# Design review: a nanobody against a DUF4258 domain-containing protein

The target is a DUF4258 domain-containing protein from Clostridiaceae.

Target sequence: MIEQLAEKMIRKKINEGDFDVTEHAMARMTERKIDFNKVLDCIIKGKTVEFQTDRRINDIKVLFQEATDKKPEIYTVVAALDTPLIITVCRTKEEVWECIDNVLQRRERYKR

Starting nanobody, numbered sequentially along the chain: AVQLQASGGGFVQPGGSLRLSCAASGFAIRFYAMGWFRQAPGKEREFVSAINKTGRSTYYADSVKGRFTISRDNSKNTVYLQMNSLRAEDTATYYCAASPFSSATSPSQYWYWGQGTQVTVSS

Predicted starting complex, target first:
């Protein structure tokens, strides 16, 4: 419930331009030749595949996979702060993620 | 294709005014901070002004504060620089640029650059 509210808030604010990007995320996009517009589409049009919650401080991160009819190749991690923060962009690794009907699922041996 | 097309430069006497425009195509500027930089011959490119993604925060180099005003119109995908009380030292090529960061005053933080428009202030 709080996680779904965070997801909705992130999508709304990203679409309005009310967000930040970390230097780490910018470096990742450069290293991996990922266009910033693709990252934006990932969050706005993509599917939520995971929530990462720090129970100590109620810190919520949301992972969005890219919108695609094919196997998703990237996902974006966004922190649910008052001003949402794009933390990083990752290319999917088959050793960590499996893809079932175009939706990423974290493999059991990598679950937290 | 991503393009930033700067226009509105020209020749003007000291004390005059010019309005620069920068029209973006191939991306929506609402997702980017927008900035103006300038470069005179033989000098390094310097920061002039920036405006954040929402338009709520604006930034100015000390040399232009009170004389220049940055604005944006996201519906027209365009950013503007109103330049008043122009001085000879404002003579430069003015470049608009876009950054994914919320606030950016360094050229290295800007990903897309326009070709520039010449401003010449001469008595």
């Amino acid at each position: 419930m709080i996680e779904q509210l965070a997801e909705k808030m992130i999508r709304k604010k990203i679409n309005e331009g009310d967000f930040d990007v970390t230097e780490h995320a910018m470096a990742r996009m450069t290293e991996r030749k990922i266009d910033f517009n693709k990252v934006l589409d990932c969050i706005i049009k993509g599917k939520t595949v995971e929530f990462q919650t720090d129970r100590r401080i109620n810190d919520i991160k949301v992972l969005f996979q890219e919108a695609t009819d094919k196997k998703p190749e990237i996902y974006t991690v966004v922190a649910a702060l008052d001003t949402p923060l794009i933390i990083t962009v990752c290319r999917t690794k088959e050793e960590v993620w499996e893809c079932i009907d175009n939706v990423l699922q974290r493999r059991e041996r990598y679950k937290r | 294709a991503v393009q930033l097309q700067a226009s509105g430069g020209g020749f003007v006497q000291p004390g005059g005014s010019l309005r620069l425009s920068c029209a973006a195509s191939g991306f929506a500027i609402r997702f980017y901070a927008m900035g103006w930089f300038r470069q005179a011959p033989g000098k390094e490119r310097e920061f002039v002004s920036a405006i954040n993604k929402t338009g709520r925060s604006t930034y100015y180099a000390d040399s232009v504060k009170g004389r220049f005003t940055i604005s944006r119109d996201n519906s027209k995908n365009t950013v503007y620089l109103q330049m008043n009380s122009l001085r000879a030292e404002d003579t430069a090529t003015y470049y608009c640029a876009a950054s994914p960061f919320s606030s950016a005053t360094s050229p290295s933080q800007y990903w897309y650059w326009g070709q520039g428009t010449q401003v010449t202030v001469s008595s």

All structures and changes in binding described here are predictions, not measurements.

## CDR1 and the surface around target Phe36

As a result of changing binder phenylalanine 31 to threonine, predicted affinity falls sharply from that of the starting nanobody, which remains the working design. In CDR1, Phe31 rests against target Asn15, Phe19, Leu40 and Ile44, a largely hydrophobic patch. The mutant has no reliable pose, but a small polar side chain probably leaves much of that patch uncovered.

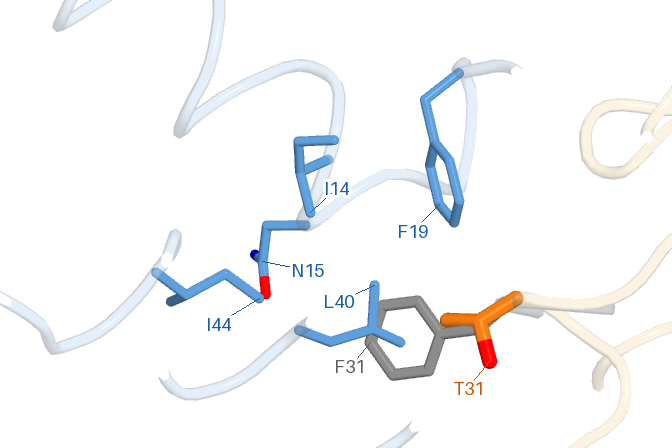
Phenylalanine 31 to threonine, with the old side chain in gray, the new one in orange, and target Asn15, Phe19, Leu40 and Ile44 in blue. Only one of the repeated predictions is pictured each time, with dashes for its possible hydrogen bonds; the text goes by what most predictions agree on, which may be fewer bonds.

After the replacement of tyrosine 32 with histidine in CDR1, the binder is expected to lose affinity relative to the working design. Tyr32 lies against target Phe36 and hydrogen bonds to target Asn37. Histidine's placement is uncertain, though its smaller ring may be unable to span these partners.

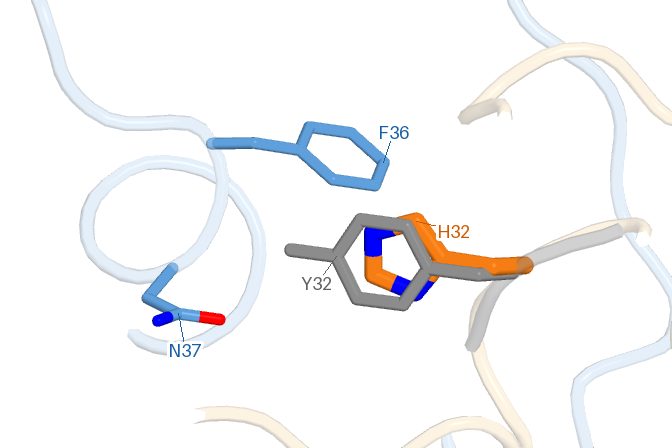
Tyrosine 32 to histidine, beside target Phe36 and Asn37.

As for proline 100 to leucine in CDR3, the mutant is predicted to bind about as tightly as the working design. Proline touches target Met26 and Phe36, and leucine extends to target Val21 and Met29 as well. Elsewhere, the backbone of binder Gly26 gains a hydrogen bond to target Asn37 and binder Phe101 reaches target Val21, while binder Trp111 loses target Phe36. The wider contact brings no clear benefit, and proline stays.

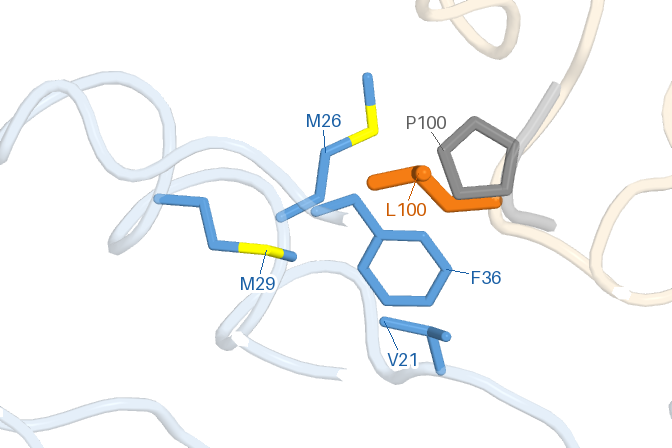
Proline 100 to leucine, among target Val21, Met26, Met29 and Phe36.

Versus the working design, a mutant combining arginine 30 to glycine and tyrosine 32 to phenylalanine is predicted to bind far worse. In CDR1, Arg30 hydrogen bonds to the backbone and side chain of target Asn15. Glycine has no side chain to offer, and phenylalanine lacks the hydroxyl that presumably links Tyr32 to target Asn37. The pose is unresolved, and the loss cannot be assigned to either replacement alone.

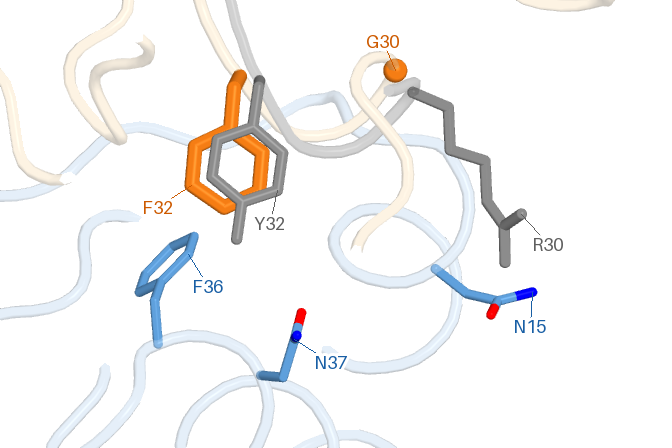
Arginine 30 to glycine and tyrosine 32 to phenylalanine, with target Asn15, Phe36 and Asn37.

## The target's Phe19 loop and neighbouring helices

Changing lysine 53 to phenylalanine in CDR2 greatly lowers computed affinity. Lys53 lies along target Gly17 and Phe19 and hydrogen bonds to the Phe19 backbone. No dependable pose emerges for the mutant, but a phenyl ring cannot donate that bond, which may account for the loss.

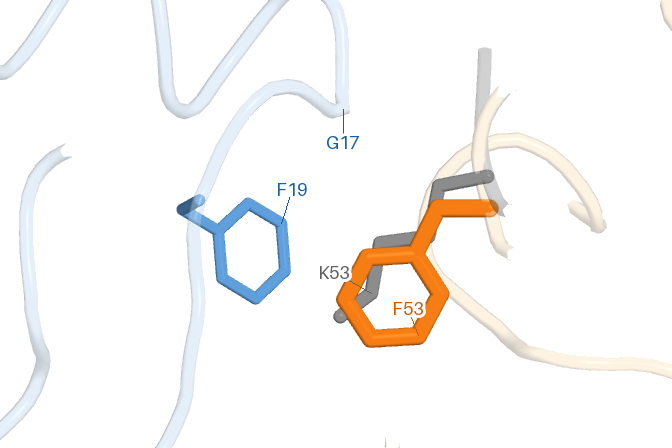
Lysine 53 to phenylalanine, beside target Gly17 and Phe19.

After a change of lysine 53 to leucine, the binder shows a large predicted loss against the working design. Leucine could in principle mimic the hydrocarbon stem that lysine lays against target Gly17 and Phe19, but it is shorter and has no amine. Although its contacts are uncertain, the result suggests that hydrophobicity alone is insufficient here.

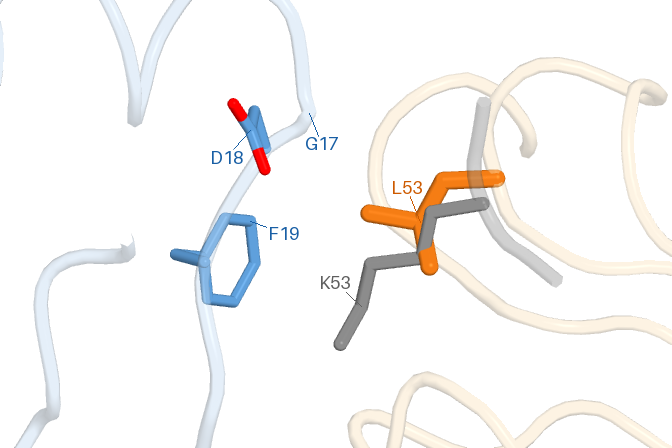
Lysine 53 to leucine, near target Gly17, Asp18 and Phe19.

With phenylalanine 31 to leucine and lysine 53 to aspartate together, the binder is modelled to hold the target far more loosely. Leucine offers less surface to the patch around target Leu40, while aspartate removes the donor to the target's Phe19 backbone and may bring negative charge near target Asp18. Either could matter, and there is no trustworthy pose to consult.

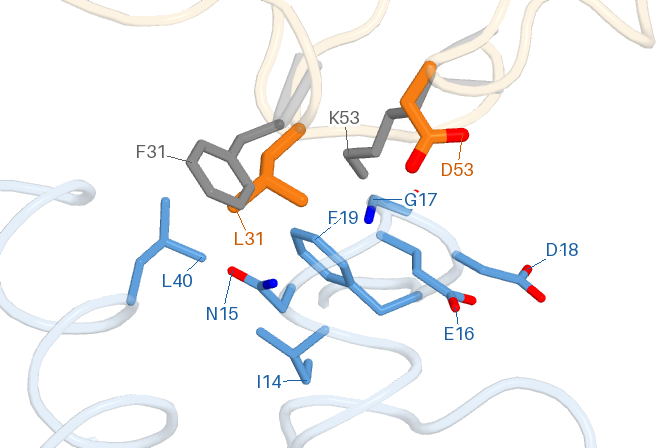
Phenylalanine 31 to leucine and lysine 53 to aspartate, laid onto the earlier design's pose, with target Asn15, Gly17, Asp18, Phe19 and Leu40.

Compared with the working design, proline 100 to glycine is predicted to bind worse. The replacement removes the ring that meets target Met26 and Phe36, and the mutant cannot be placed with confidence. Since leucine is tolerated here, lost nonpolar contact is a likelier explanation than a strict need for proline's rigidity.

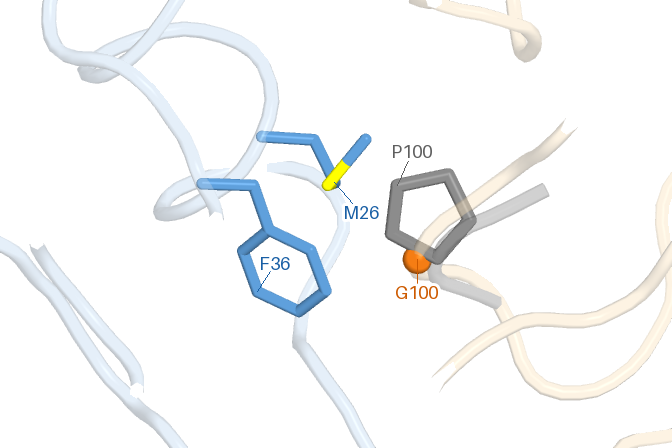
Proline 100 to glycine, facing target Met26 and Phe36.

As a result of changing lysine 53 to isoleucine, expected affinity drops steeply. How the mutant sits against target Gly17 and Phe19 is unclear. Like leucine and phenylalanine, isoleucine lacks a polar tip for the target backbone, so a different hydrophobic shape apparently does not help.

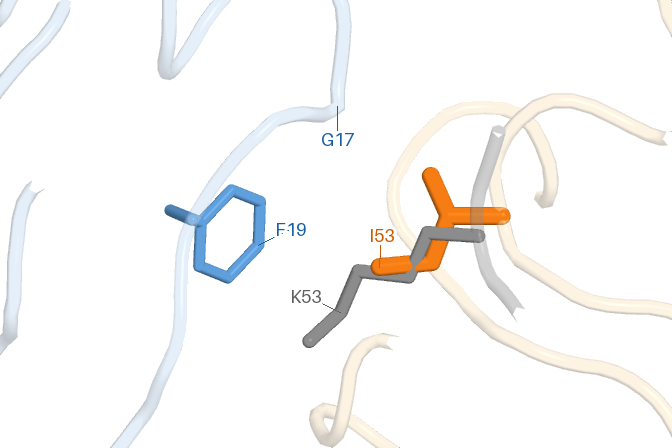
Lysine 53 to isoleucine, next to target Gly17 and Phe19.

After the change of phenylalanine 31 to asparagine, the binder is predicted to have much less affinity than the working design. The ring's contacts with target Asn15, Phe19, Leu40 and Ile44 give way to no well-defined arrangement. As with threonine, a small polar group seems a poor partner for this mostly nonpolar surface.

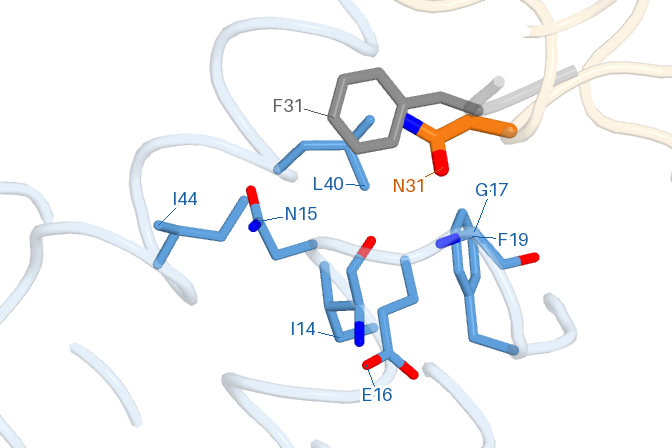
Phenylalanine 31 to asparagine, with target Ile14, Asn15, Phe19, Leu40 and Ile44.

## The contact at target Asn15

In the case of arginine 30 to glutamine, modelled binding is much like that of the working design, which keeps arginine. Glutamine preserves the hydrogen bond to the backbone of target Asn15 but not to its side chain. Binder Phe101 and Ser102 also pick up packing against target Val21 and Asp20, respectively. A positive charge at position 30 therefore appears dispensable.

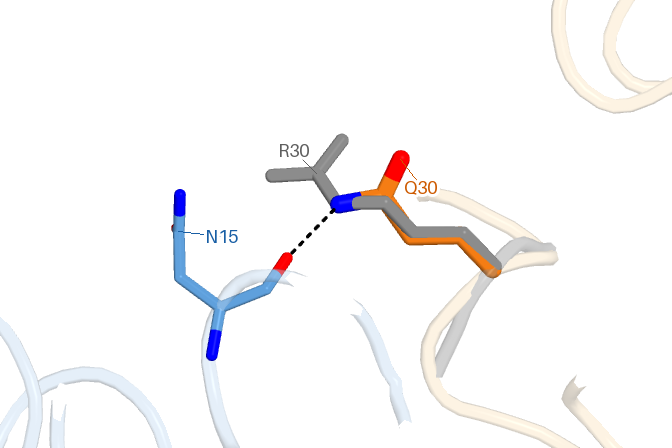
Arginine 30 to glutamine, beside target Asn15.

Versus the working design, arginine 30 to asparagine is computed to bind worse. Asparagine carries the same amide as glutamine on a chain one carbon shorter. It may fall short of the target's Asn15 backbone, which arginine and glutamine both reach, although the pose is too uncertain to confirm this.

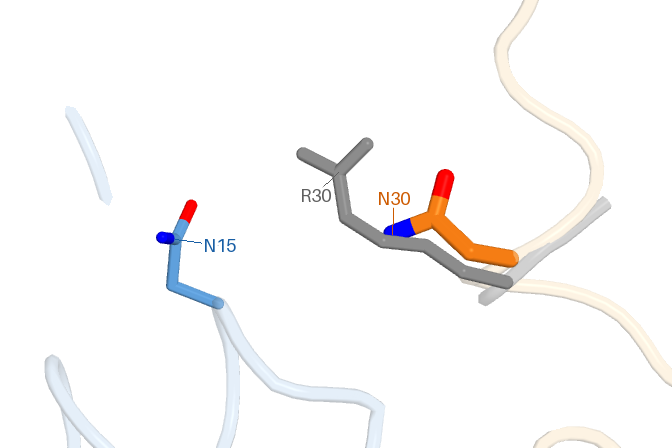
Arginine 30 to asparagine, beside target Asn15.

## The loop at target Asp18 and Asp20

As a result of changing serine 102 to asparagine in CDR3, predicted affinity increases, and this mutant becomes the working design. Serine hydrogen bonds to target Asp20 and the backbone of target Phe19. Asparagine instead packs against Asp20 and bonds to it through its own backbone. The gain may reflect a better fit of the main chain against this target loop.

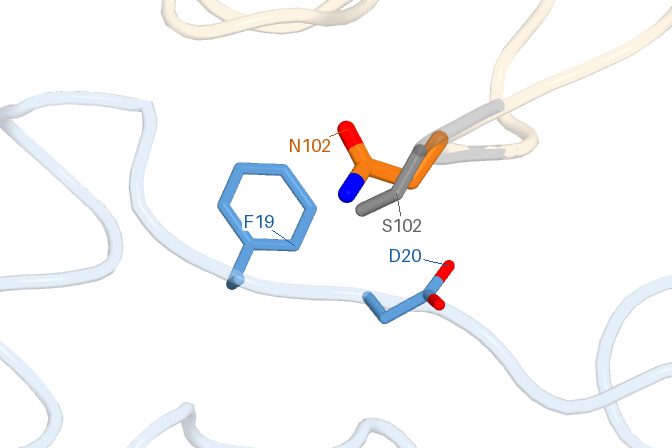
Serine 102 to asparagine, with target Phe19 and Asp20.

After the paired replacements arginine 56 to asparagine and asparagine 102 to valine, the binder shows a large computed loss relative to the new working design. Arg56 in CDR2 forms a salt bridge with target Asp18, which neutral asparagine cannot keep. Branched, nonpolar valine may also sit poorly against target Asp20. No reliable pose is available, and the effects cannot be separated.

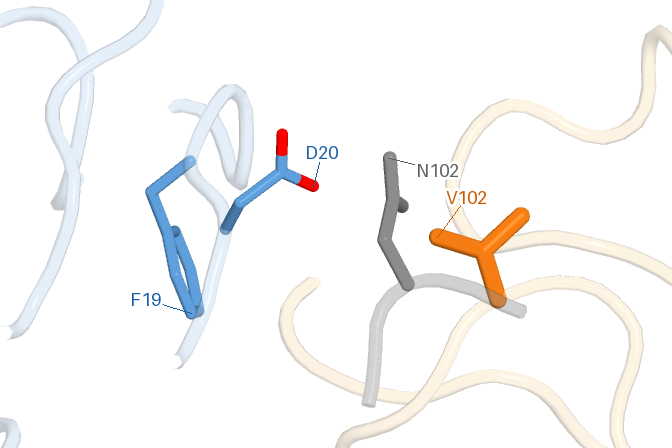
Asparagine 102 to valine, with target Phe19 and Asp20.

As for threonine 54 to isoleucine together with tyrosine 110 to phenylalanine, predicted binding is about level with the working design, and neither is kept. At CDR2 position 54, both side chains lean on target Asp18, suggesting that the hydroxyl is not essential. Position 110 in CDR3 makes no persistent target contact with either ring.

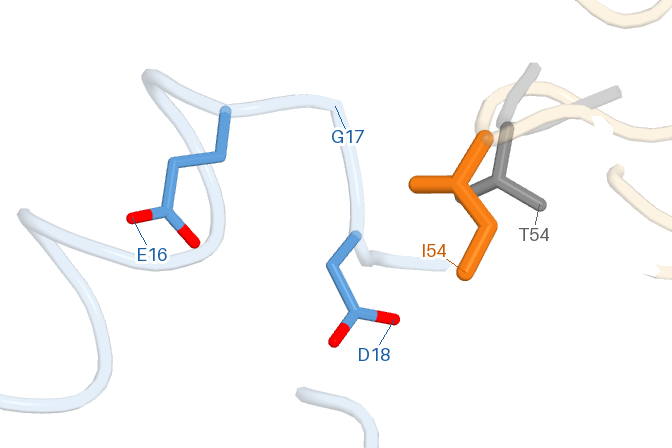
Threonine 54 to isoleucine, near target Glu16, Gly17 and Asp18.

## The target's Glu23 helix and the adjoining loop

Against the working design, phenylalanine 101 to glycine combined with asparagine 102 to aspartate is predicted to bind better, and both are carried forward. In CDR3, Phe101 rests on target Glu23 and Met26, whereas glycine only grazes target Asp20, Val21 and Met26. Binder Asp102 retains the packing and backbone hydrogen bond to target Asp20. These contacts do not explain the gain, and neither replacement can be credited alone.

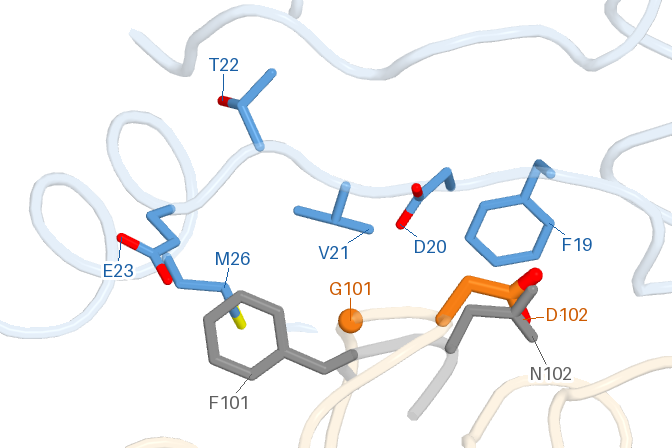
Phenylalanine 101 to glycine and asparagine 102 to aspartate, with target Asp20, Val21, Glu23 and Met26.

Changing glycine 101 to arginine raises predicted affinity, and arginine joins the working design. Where glycine makes little contact, arginine lies along target Val21, Glu23 and Met26, hydrogen bonds to the Val21 backbone and forms a salt bridge with Glu23. Its long stem and charged tip seem well matched to a site that mixes nonpolar surface with acidic groups.

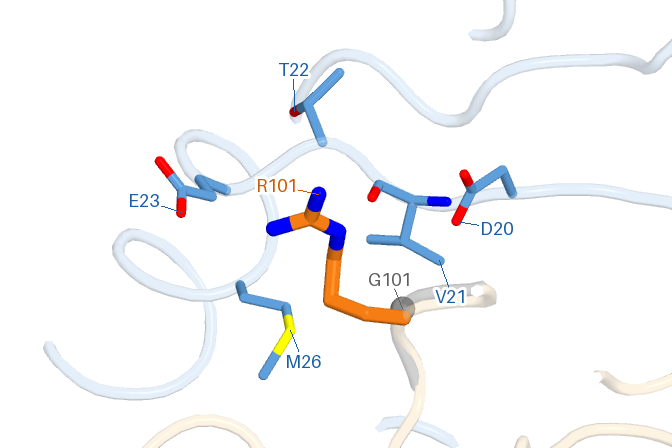
Glycine 101 to arginine, among target Asp20, Val21, Thr22, Glu23 and Met26.

After arginine 101 to lysine and tryptophan 111 to phenylalanine, both in CDR3, the binder is expected roughly to match the working design, which stays unchanged. Lysine keeps the bond to the target's Val21 backbone and the packing on Glu23 and Met26, but its salt bridge goes to target Asp20. Phenylalanine, like tryptophan, covers target Met26 and Met29. Hydrogen bonds appear from binder Tyr32 to target Asn37 and from binder Tyr112 to target Asp35 and Asn37, while binder Thr54 and Arg56 let go of target Asp18. These shifts may offset one another.

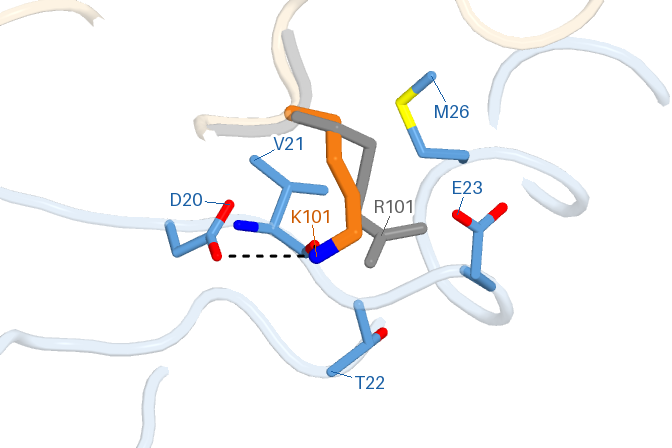
Arginine 101 to lysine, with target Asp20, Val21, Glu23 and Met26.

With lysine 53 to tryptophan in CDR2, the binder is predicted to grip the target far more loosely than the working design does. The mutant's pose is undetermined. The bulky, rigid indole probably cannot follow lysine's path past target Gly17 to bond with the backbone of target Phe19.

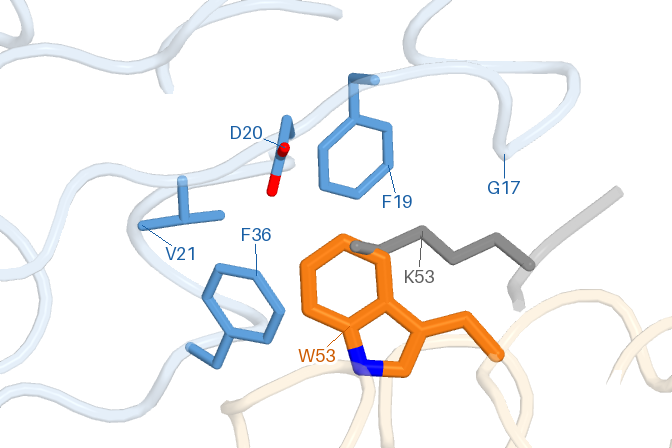
Lysine 53 to tryptophan, near target Gly17, Phe19, Asp20, Val21 and Phe36.

## The interface as a whole

The best design carries phenylalanine 101 to arginine and serine 102 to aspartate relative to the start. It is predicted to bind far better than the starting nanobody, and its interface is modelled with confidence.

Final sequence: AVQLQASGGGFVQPGGSLRLSCAASGFAIRFYAMGWFRQAPGKEREFVSAINKTGRSTYYADSVKGRFTISRDNSKNTVYLQMNSLRAEDTATYYCAASPRDSATSPSQYWYWGQGTQVTVSS

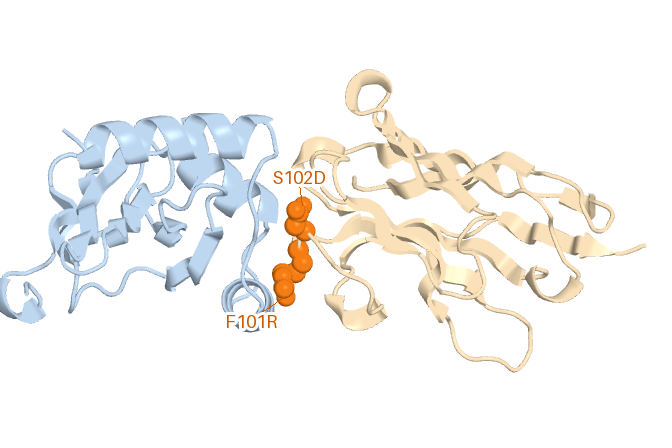
The final complex, with the target in pale blue, the binder in pale orange, and side chains that differ from the start as orange spheres.

The predictions favor a binder anchored by Phe31, on the hydrophobic patch of target Phe19, Leu40 and Ile44, and by Lys53, which reaches the target's Phe19 backbone. Around these, they favor a long hydrogen bond donor at position 30 for target Asn15, tyrosine at 32 against target Phe36, and proline or leucine at 100 against target Met26 and Phe36.

At binder position 101, the preference is for a long, positively charged side chain near target Val21 and Glu23. Arginine has direct support, while lysine is tested only alongside phenylalanine at 111, where either aromatic ring meets target Met26 and Met29. At 102, asparagine outranks serine, and aspartate is supported only in combination. Binder Arg56 is reasonable to retain for its salt bridge to target Asp18, though its contribution is never isolated.

The predictions argue most strongly against small polar residues at binder position 31 and aliphatic or aromatic replacements at 53. They also disfavor asparagine at 30, histidine at 32 and glycine at 100.